Tuning a minibinder against methionine sulfoxide reductase MsrA

The target is bacterial peptide methionine sulfoxide reductase MsrA: MNHATFAGGCFWCTEAVFLQLKGVEAVVSGYIGGTIENPTYEQICTGRTGHAEAIQITFNEDMISFGTLLEVFFATHNPTTLNRQGADVGTQYRSEIFYHSENQKTLSDAYIRQLDEAKVYNSPIVTQLSPFTKFYPAEAYHQNYYQLNKEKSYCHYVITPKMNTLSESFSTLLK

The starting binder is a helical protein of 76 residues: MSAKERKQKLEELRALVILHYDLIEKLEKGKVKEEELEDIVREDQKDYDLSEEKKEGIVKRVRVLAIERAEKLRAQ

Computed backbone of the complex, before any changes:
């Protein structure tokens, strides 16, 4: 088992995407990258803690590679909007990869550079690349949110389109 | 760029970057041998929307890059 930690906007979205992948054994929504310990969702929402909303993935590296997780990450969020993901504005919604090893750092850096050079996005990628620090799991209410709340407006209009992108581009990876 | 062009570009990057780095790690760990590299890359690309000529060019380039990197790591 290995770990990957990604911030790509509201963690309800990111969690929903990665829960669908073969070889992903666990996805935990939480907070990382800021200065306060044991933050609450209310504190995170102020935008003043430095923490990002993120997920920590536990994956079987014999079934799915970190590189594949990285492809899915960039395909399912906008990595070009500084401190924003769609309508969600704030430093807590930033794009960031918290690498767990030098291999994760090197591959992430190489993929970002090549995506930019190939002009895959209309603007430069602003995703931050930082060493993994301490991950704080979010409150239980936030875990598995999409599956339990699909009918809610945010899930229908924001998350479901990302799930469609996942199905179109990565169908062979889905559970 | 069109949706098709974007898809083709992402497929190229999958082989040249994603698979390439995975193969370097596996070579270092002894999980894959040099003689297996081209077949692994061909299998990964079999459903890509790329010409056979471009797929073969990618196969050969990924093999060269992975071997060169592995040699540099052993020299350090």
């Amino acid at each position: 088992m290995n770990h990957a930690t990604f911030a790509g906007g509201c963690f309800w979205c990111t969690e929903a995407v990665f829960l669908q992948l073969k070889g992903v054994e666990a996805v935990v929504s939480g907070y990382i990258g800021g200065t306060i310990e044991n933050p609450t969702y209310e504190q995170i929402c102020t935008g003043r803690t430095g923490h990002a909303e993120a997920i920590q993935i536990t994956f079987n590296e014999d079934m799915i590679s970190f590189g594949t997780l990285l492809e899915v990450f960039f395909a399912t969020h906008n990595p070009t909007t500084l401190n924003r993901q769609g309508a969600d504005v704030g430093t807590q919604y930033r794009s960031e990869i918290f690498y767990h090893s030098e291999n994760q750092k090197t591959l992430s850096d190489a993929y970002i550079r090549q995506l930019d050079e190939a002009k895959v996005y209309n603007s430069p990628i602003v995703t931050q690349l930082s060493p993994f620090t301490k991950f704080y799991p979010a409150e239980a209410y936030h875990q598995n949110y999409y599956q339990l709340n699909k009918e809610k407006s945010y899930c229908h209009y924001v998350i479901t389109p990302k799930m469609n992108t996942l199905s179109e581009s990565f169908s062979t990876l889905l559970k | 760029m069109s949706a098709k062009e974007r898809k083709q570009k992402l497929e190229e990057l999958r082989a040249l970057v994603i698979l390439h780095y995975d193969l370097i790690e596996k070579l270092e760990k002894g999980k894959v041998k040099e003689e297996e590299l081209e077949d692994i890359v061909r299998e990964d690309q079999k459903d890509y929307d790329l010409s056979e000529e471009k797929k073969e060019g990618i196969v050969k380039r990924v093999r060269v890059l992975a071997i060169e990197r592995a040699e540099k790591l052993r020299a350090q």

The binder lays its first helix across a mostly helical site. Binder L13, V17 and Y21 follow the target helix running from T106 to A118, while binder I18 meets target G67, E71 and Y111, and binder R14 forms a salt bridge with target E71. At one end, binder R6, K9 and L10 cover target A118 and V120.

Every structure here, and every gain, loss or tie, is computed rather than measured. Each mutant alters the binder in the current lead, meaning the best design so far.

D39→E, placed in the starting binder, is predicted to leave binding where it was. The mutation lengthens an acidic side chain on the second helix by one carbon. Neither form makes steady contact with the target, and the starting binder remains the current lead.

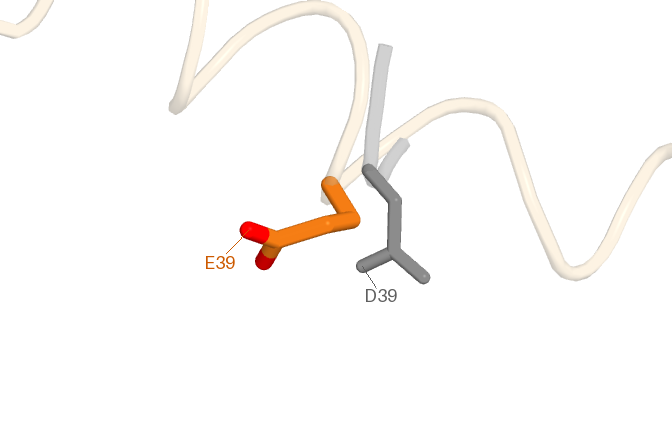
D39→E is shown with the old side chain gray and the new one orange; target residues, blue in close-ups, are too distant to appear. Throughout, dashed lines are the polar contacts of just the one model drawn; only those that persist from model to model count as bonds in the text.

What H20→R and Y48→W do together is boost predicted binding. Binder position 20 is on the first helix and position 48 is in a loop, and neither engages the target before or after. The contacts do not explain the gain, and neither mutation can take the credit alone. Both enter the current lead.

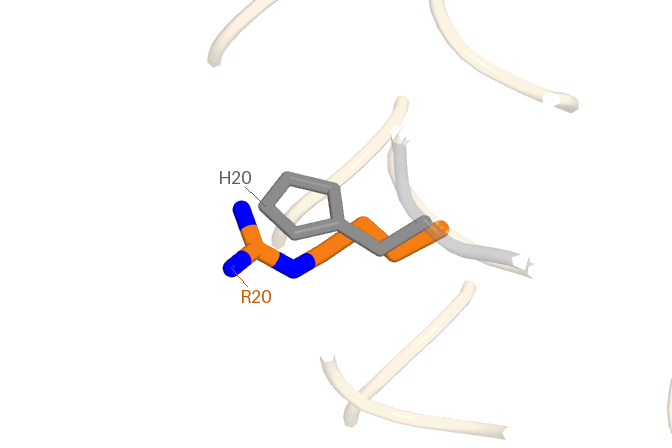
H20→R is shown, with no target residue near enough to draw.

The mutant with M1→D and L13→Q, set against the current lead, is a far weaker predicted binder. In the lead, M1 rests on target K119, and L13 on target Q114 and L115. Both mutations replace a nonpolar side chain with a polar one, but the mutant has no reliable bound model, and this pair alone cannot show which matters. Both are dropped.

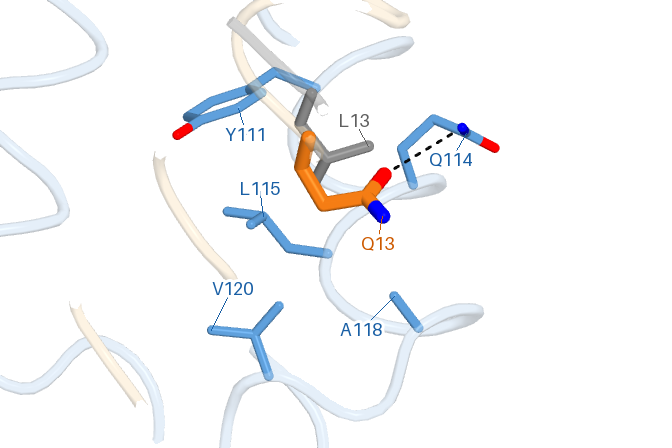
L13→Q is shown with target Y111, Q114, L115, A118 and V120.

The predicted effect of R14→M, judged against the current lead, is a large reduction in binding. Arginine both lies against target E71 and pairs with its negative charge. Methionine is long and flexible but neutral, so the missing charge is a likely cause. The mutant cannot be placed on the target with confidence, and R14 stays.

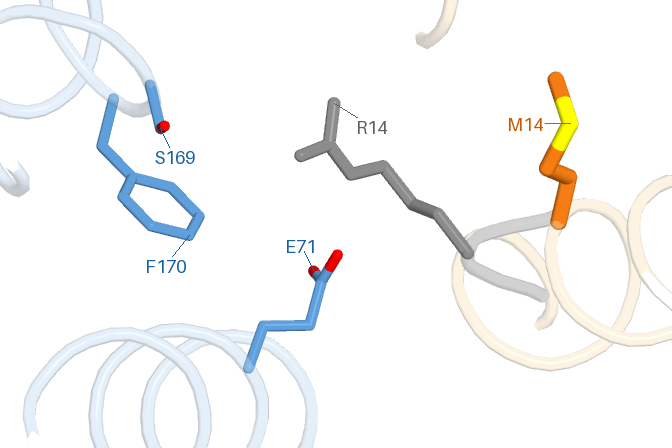
R14→M is overlaid on the earlier design's pose, with target E71, S169 and F170.

With R14→E, binding is expected to be much looser than in the current lead. Glutamate would put a negative charge beside target E71, plausibly turning attraction into repulsion. No dependable bound arrangement emerges, and the mutation is discarded.

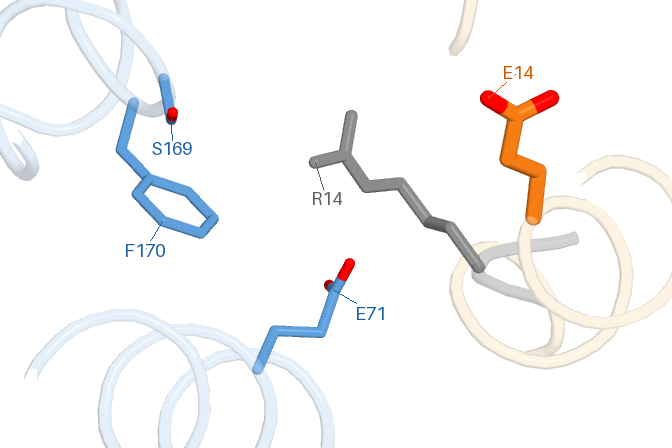
R14→E is overlaid on the earlier design's pose, beside target E71, S169 and F170.

L13→F, placed in the current lead, shifts predicted binding sharply for the worse. Phenylalanine is hydrophobic like leucine, but its rigid ring may not fit the space against target Q114 and L115. The mutant's placement is too uncertain to confirm a clash, and L13 is retained.

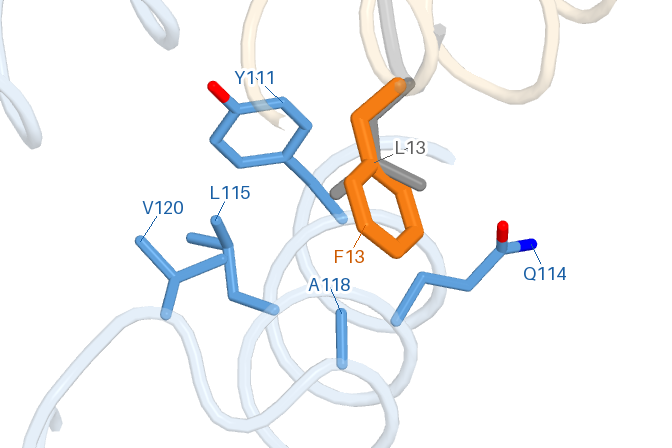
L13→F is shown with target Y111, Q114, L115, A118 and V120.

What L13→Q does alone is greatly reduce predicted binding, leaving no trustworthy complex. It could therefore account for the earlier loss without any help from M1→D. Glutamine is near leucine in size, but its amide is probably costly to bury against target L115. Taken with phenylalanine, this suggests that both shape and hydrophobicity matter, and the lead keeps leucine.

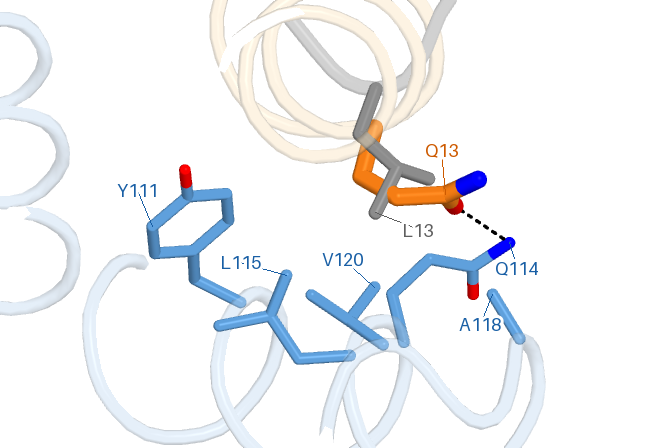
L13→Q is shown among target Y111, Q114, L115, A118 and V120.

The mutant carrying R6→F and V17→L is modelled as a far weaker binder than the current lead. Binder R6 lies on target V120 and hydrogen bonds to its backbone, a bond that a phenylalanine side chain cannot make. Binder V17 nestles among target A110, Y111 and Q114, where leucine may be too long. Either mutation could be responsible, and there is no credible bound structure to inspect. Neither is kept.

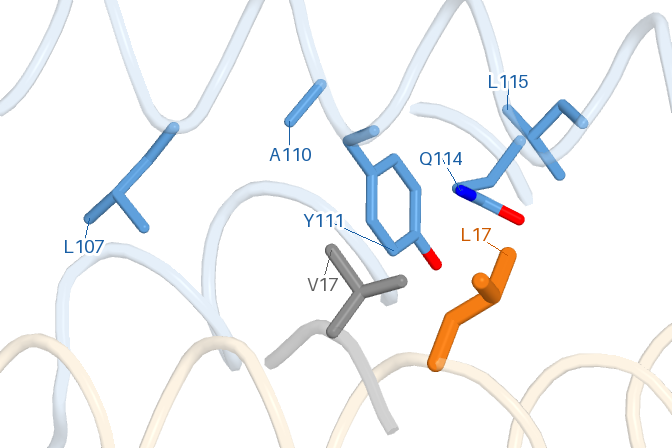
V17→L is shown with target L107, A110, Y111, Q114 and L115.

The computed effect of I18→N on binding is a steep reduction from the current lead. Isoleucine covers target G67, E71 and Y111. Because glycine has no side chain, it leaves room for a nonpolar neighbor to come close, and the smaller, polar asparagine probably fills that room poorly. The mutant finds no convincing position on the target, so I18 stays.

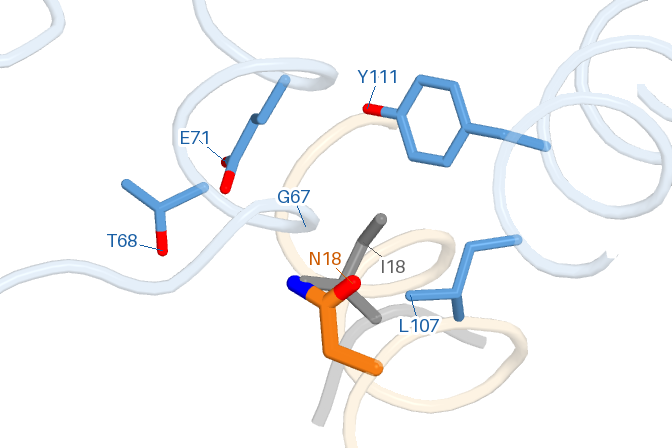
I18→N is shown with target G67, T68, E71, L107 and Y111.

With E11→Q, binding is expected to be tighter than in the current lead. Neither residue holds a target contact, but binder R14, about one helical turn away, gains a hydrogen bond to target T68. Removing a nearby negative charge may free the arginine to engage the target more fully. Q11 is carried forward.

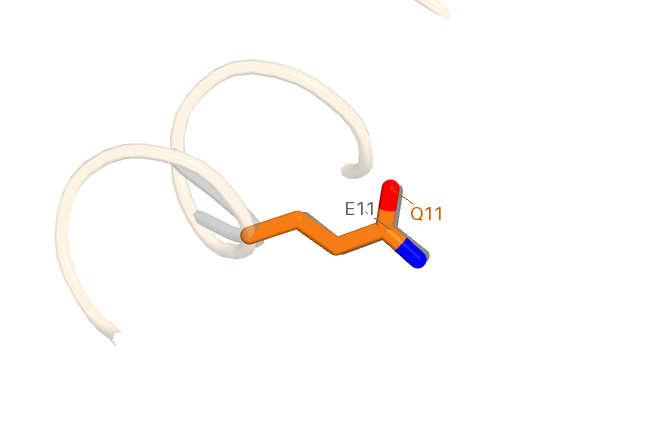
E11→Q is shown, with no target residue within drawing range.

I24→G, placed in the current lead, shifts predicted binding favorably. This first-helix position has no steady target contact in either form, but binder R69, on the third helix, gains a hydrogen bond to target N103. Although glycine usually destabilizes helices, losing bulk here may let them settle differently. G24 joins the lead.

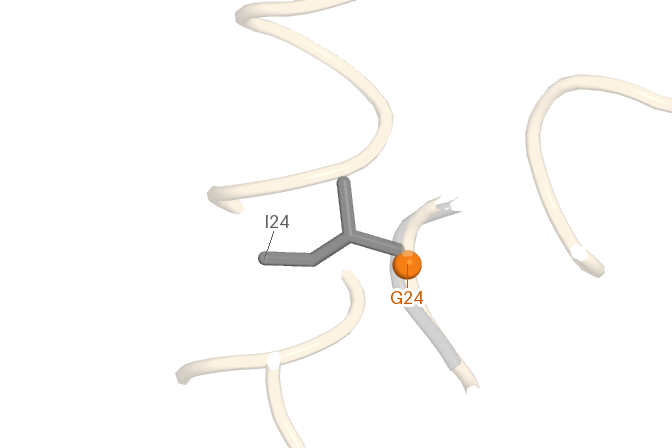
I24→G is shown, with no target residue close enough to include.

What R14→Y does is cut predicted binding severely. Tyrosine keeps the hydrogen bond to target T68 and lies against target G67 and E71, but the salt bridge disappears. New packing appears near the binder's N-terminus, while binder I18, E25 and K31 lose their contacts with target E71, N103 and D62, respectively. Methionine, glutamate and tyrosine all lack a positive charge, which points to that charge as the key feature. R14 remains.

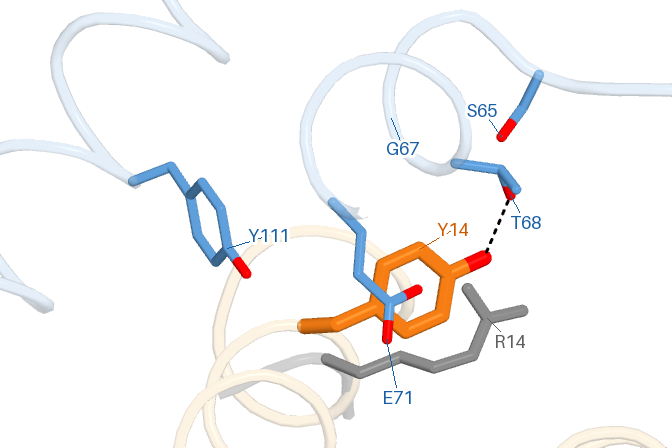
R14→Y is shown with target S65, G67, T68, E71 and Y111.

The Y21→H mutant, set against the current lead, is a weaker predicted binder. Tyrosine spans target T106, L107 and A110. The smaller histidine ring keeps the first two and hydrogen bonds to target N103, but no longer reaches A110. Even with binder I18 now touching target L107, the gains apparently fail to compensate, and Y21 is kept.

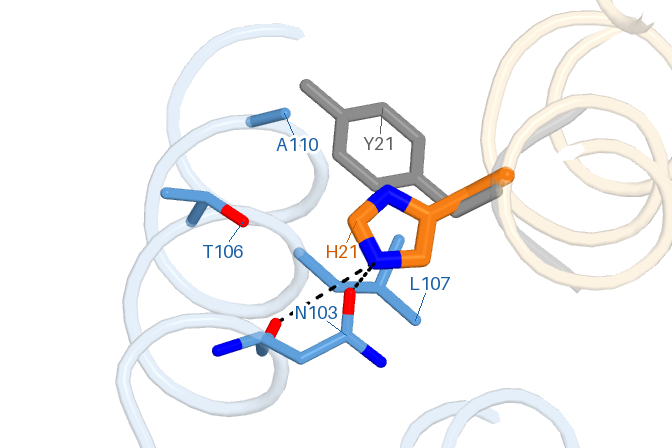
Y21→H is shown with target N103, T106, L107 and A110.

The predicted effect of E25→Y, judged against the current lead, is neutral. Glutamate hydrogen bonds to target N103, whereas tyrosine only grazes target E61 and N103. Binder R69 also loses its bond to N103, while binder K31 gains a salt bridge with target E61. These exchanges may roughly cancel, and the lead is unchanged.

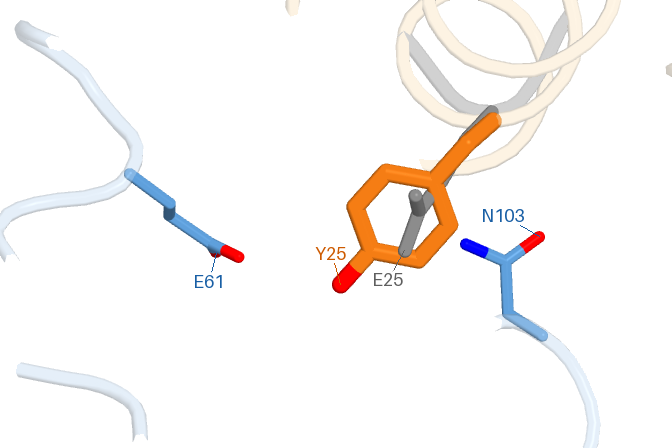
E25→Y is shown with target E61 and N103.

With D39→E and R69→Y, binding is expected to be about the same as in the current lead. Binder position 39 still makes no steady contact. Y69 preserves the hydrogen bond to target N103 and adds packing against target T106. Binder D22 also bonds to the backbone of target G67, and binder E25 settles against N103. Extra contacts need not improve a prediction, and neither mutation is adopted.

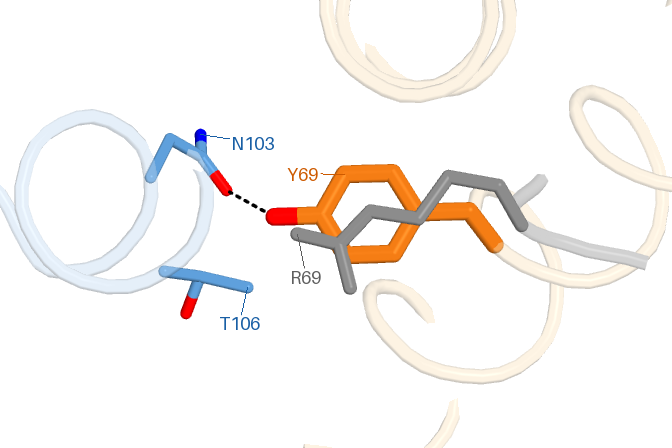
R69→Y is shown with target N103 and T106.

Y21→Q, placed in the current lead, shifts predicted binding unfavorably. Glutamine retains contact with target L107 but gives up T106 and A110. A slender polar chain seems a poor substitute for a broad ring, so the tyrosine stays.

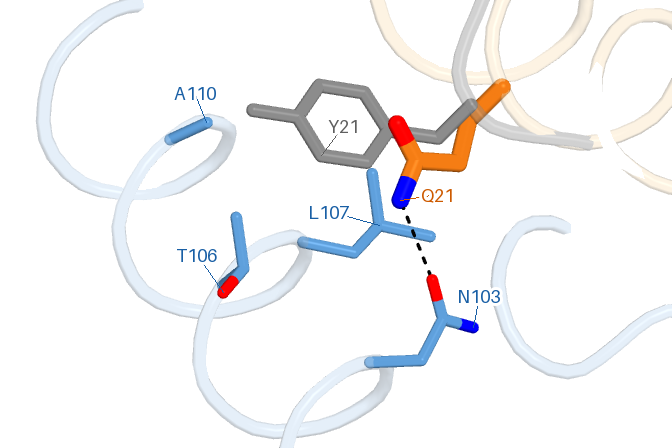
Y21→Q is shown with target N103, T106, L107 and A110.

What Y21→L does is reduce predicted binding. Leucine also reaches only target L107, and although binder E25 gains packing against target N103, binder R69 loses its hydrogen bond there. Hydrophobicity alone appears insufficient. Every replacement at this position loses target A110, suggesting that tyrosine's reach matters, and the lead keeps it.

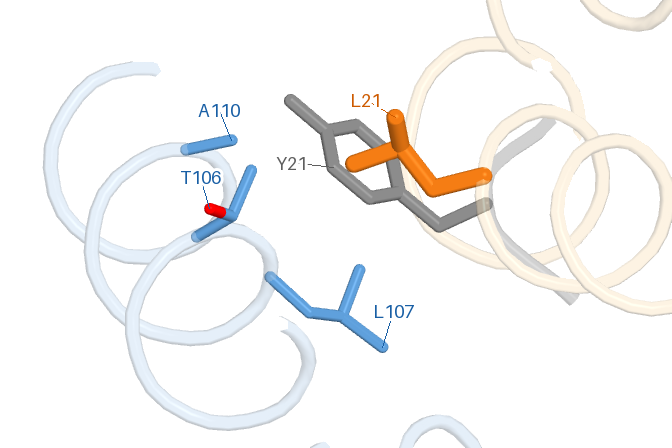
Y21→L is shown with target T106, L107 and A110.

The best design carries E11→Q, H20→R, I24→G and Y48→W. It has a confidently modelled interface and is predicted to bind far better than the starting binder. Its sequence is: MSAKERKQKLQELRALVILRYDLGEKLEKGKVKEEELEDIVREDQKDWDLSEEKKEGIVKRVRVLAIERAEKLRAQ

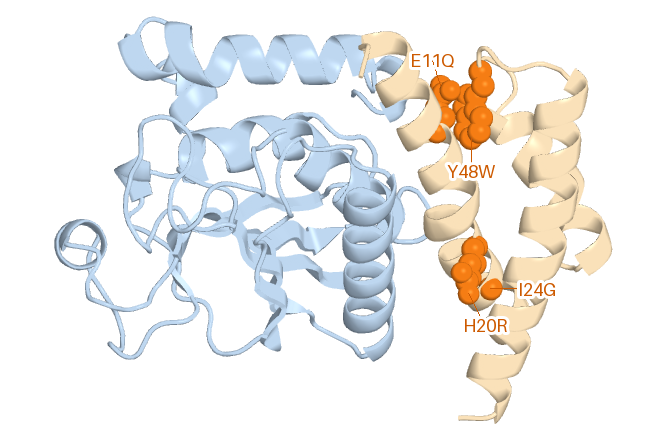
The final complex is shown with the target pale blue, the binder pale orange and the side chains that differ from the start as orange spheres.

For this target, the predictions favor preserving the contact face of the binder's first helix. That means a positive arginine at 14 for target E71, leucine at 13 against target Q114 and L115, a nonpolar isoleucine at 18 over target G67 and Y111, and tyrosine at 21 spanning target T106, L107 and A110. Binder R6 and V17 are also worth keeping, although they were only changed together.

The predicted gains come from positions with no steady target contact, sometimes alongside new hydrogen bonds made by other residues, while binder positions 25 and 69 tolerate tyrosine without benefit. The predictions argue against neutralizing or reversing the charge at 14, putting a polar amide at 13 or 18, adding a bulky ring at 13, or shrinking the side chain at 21.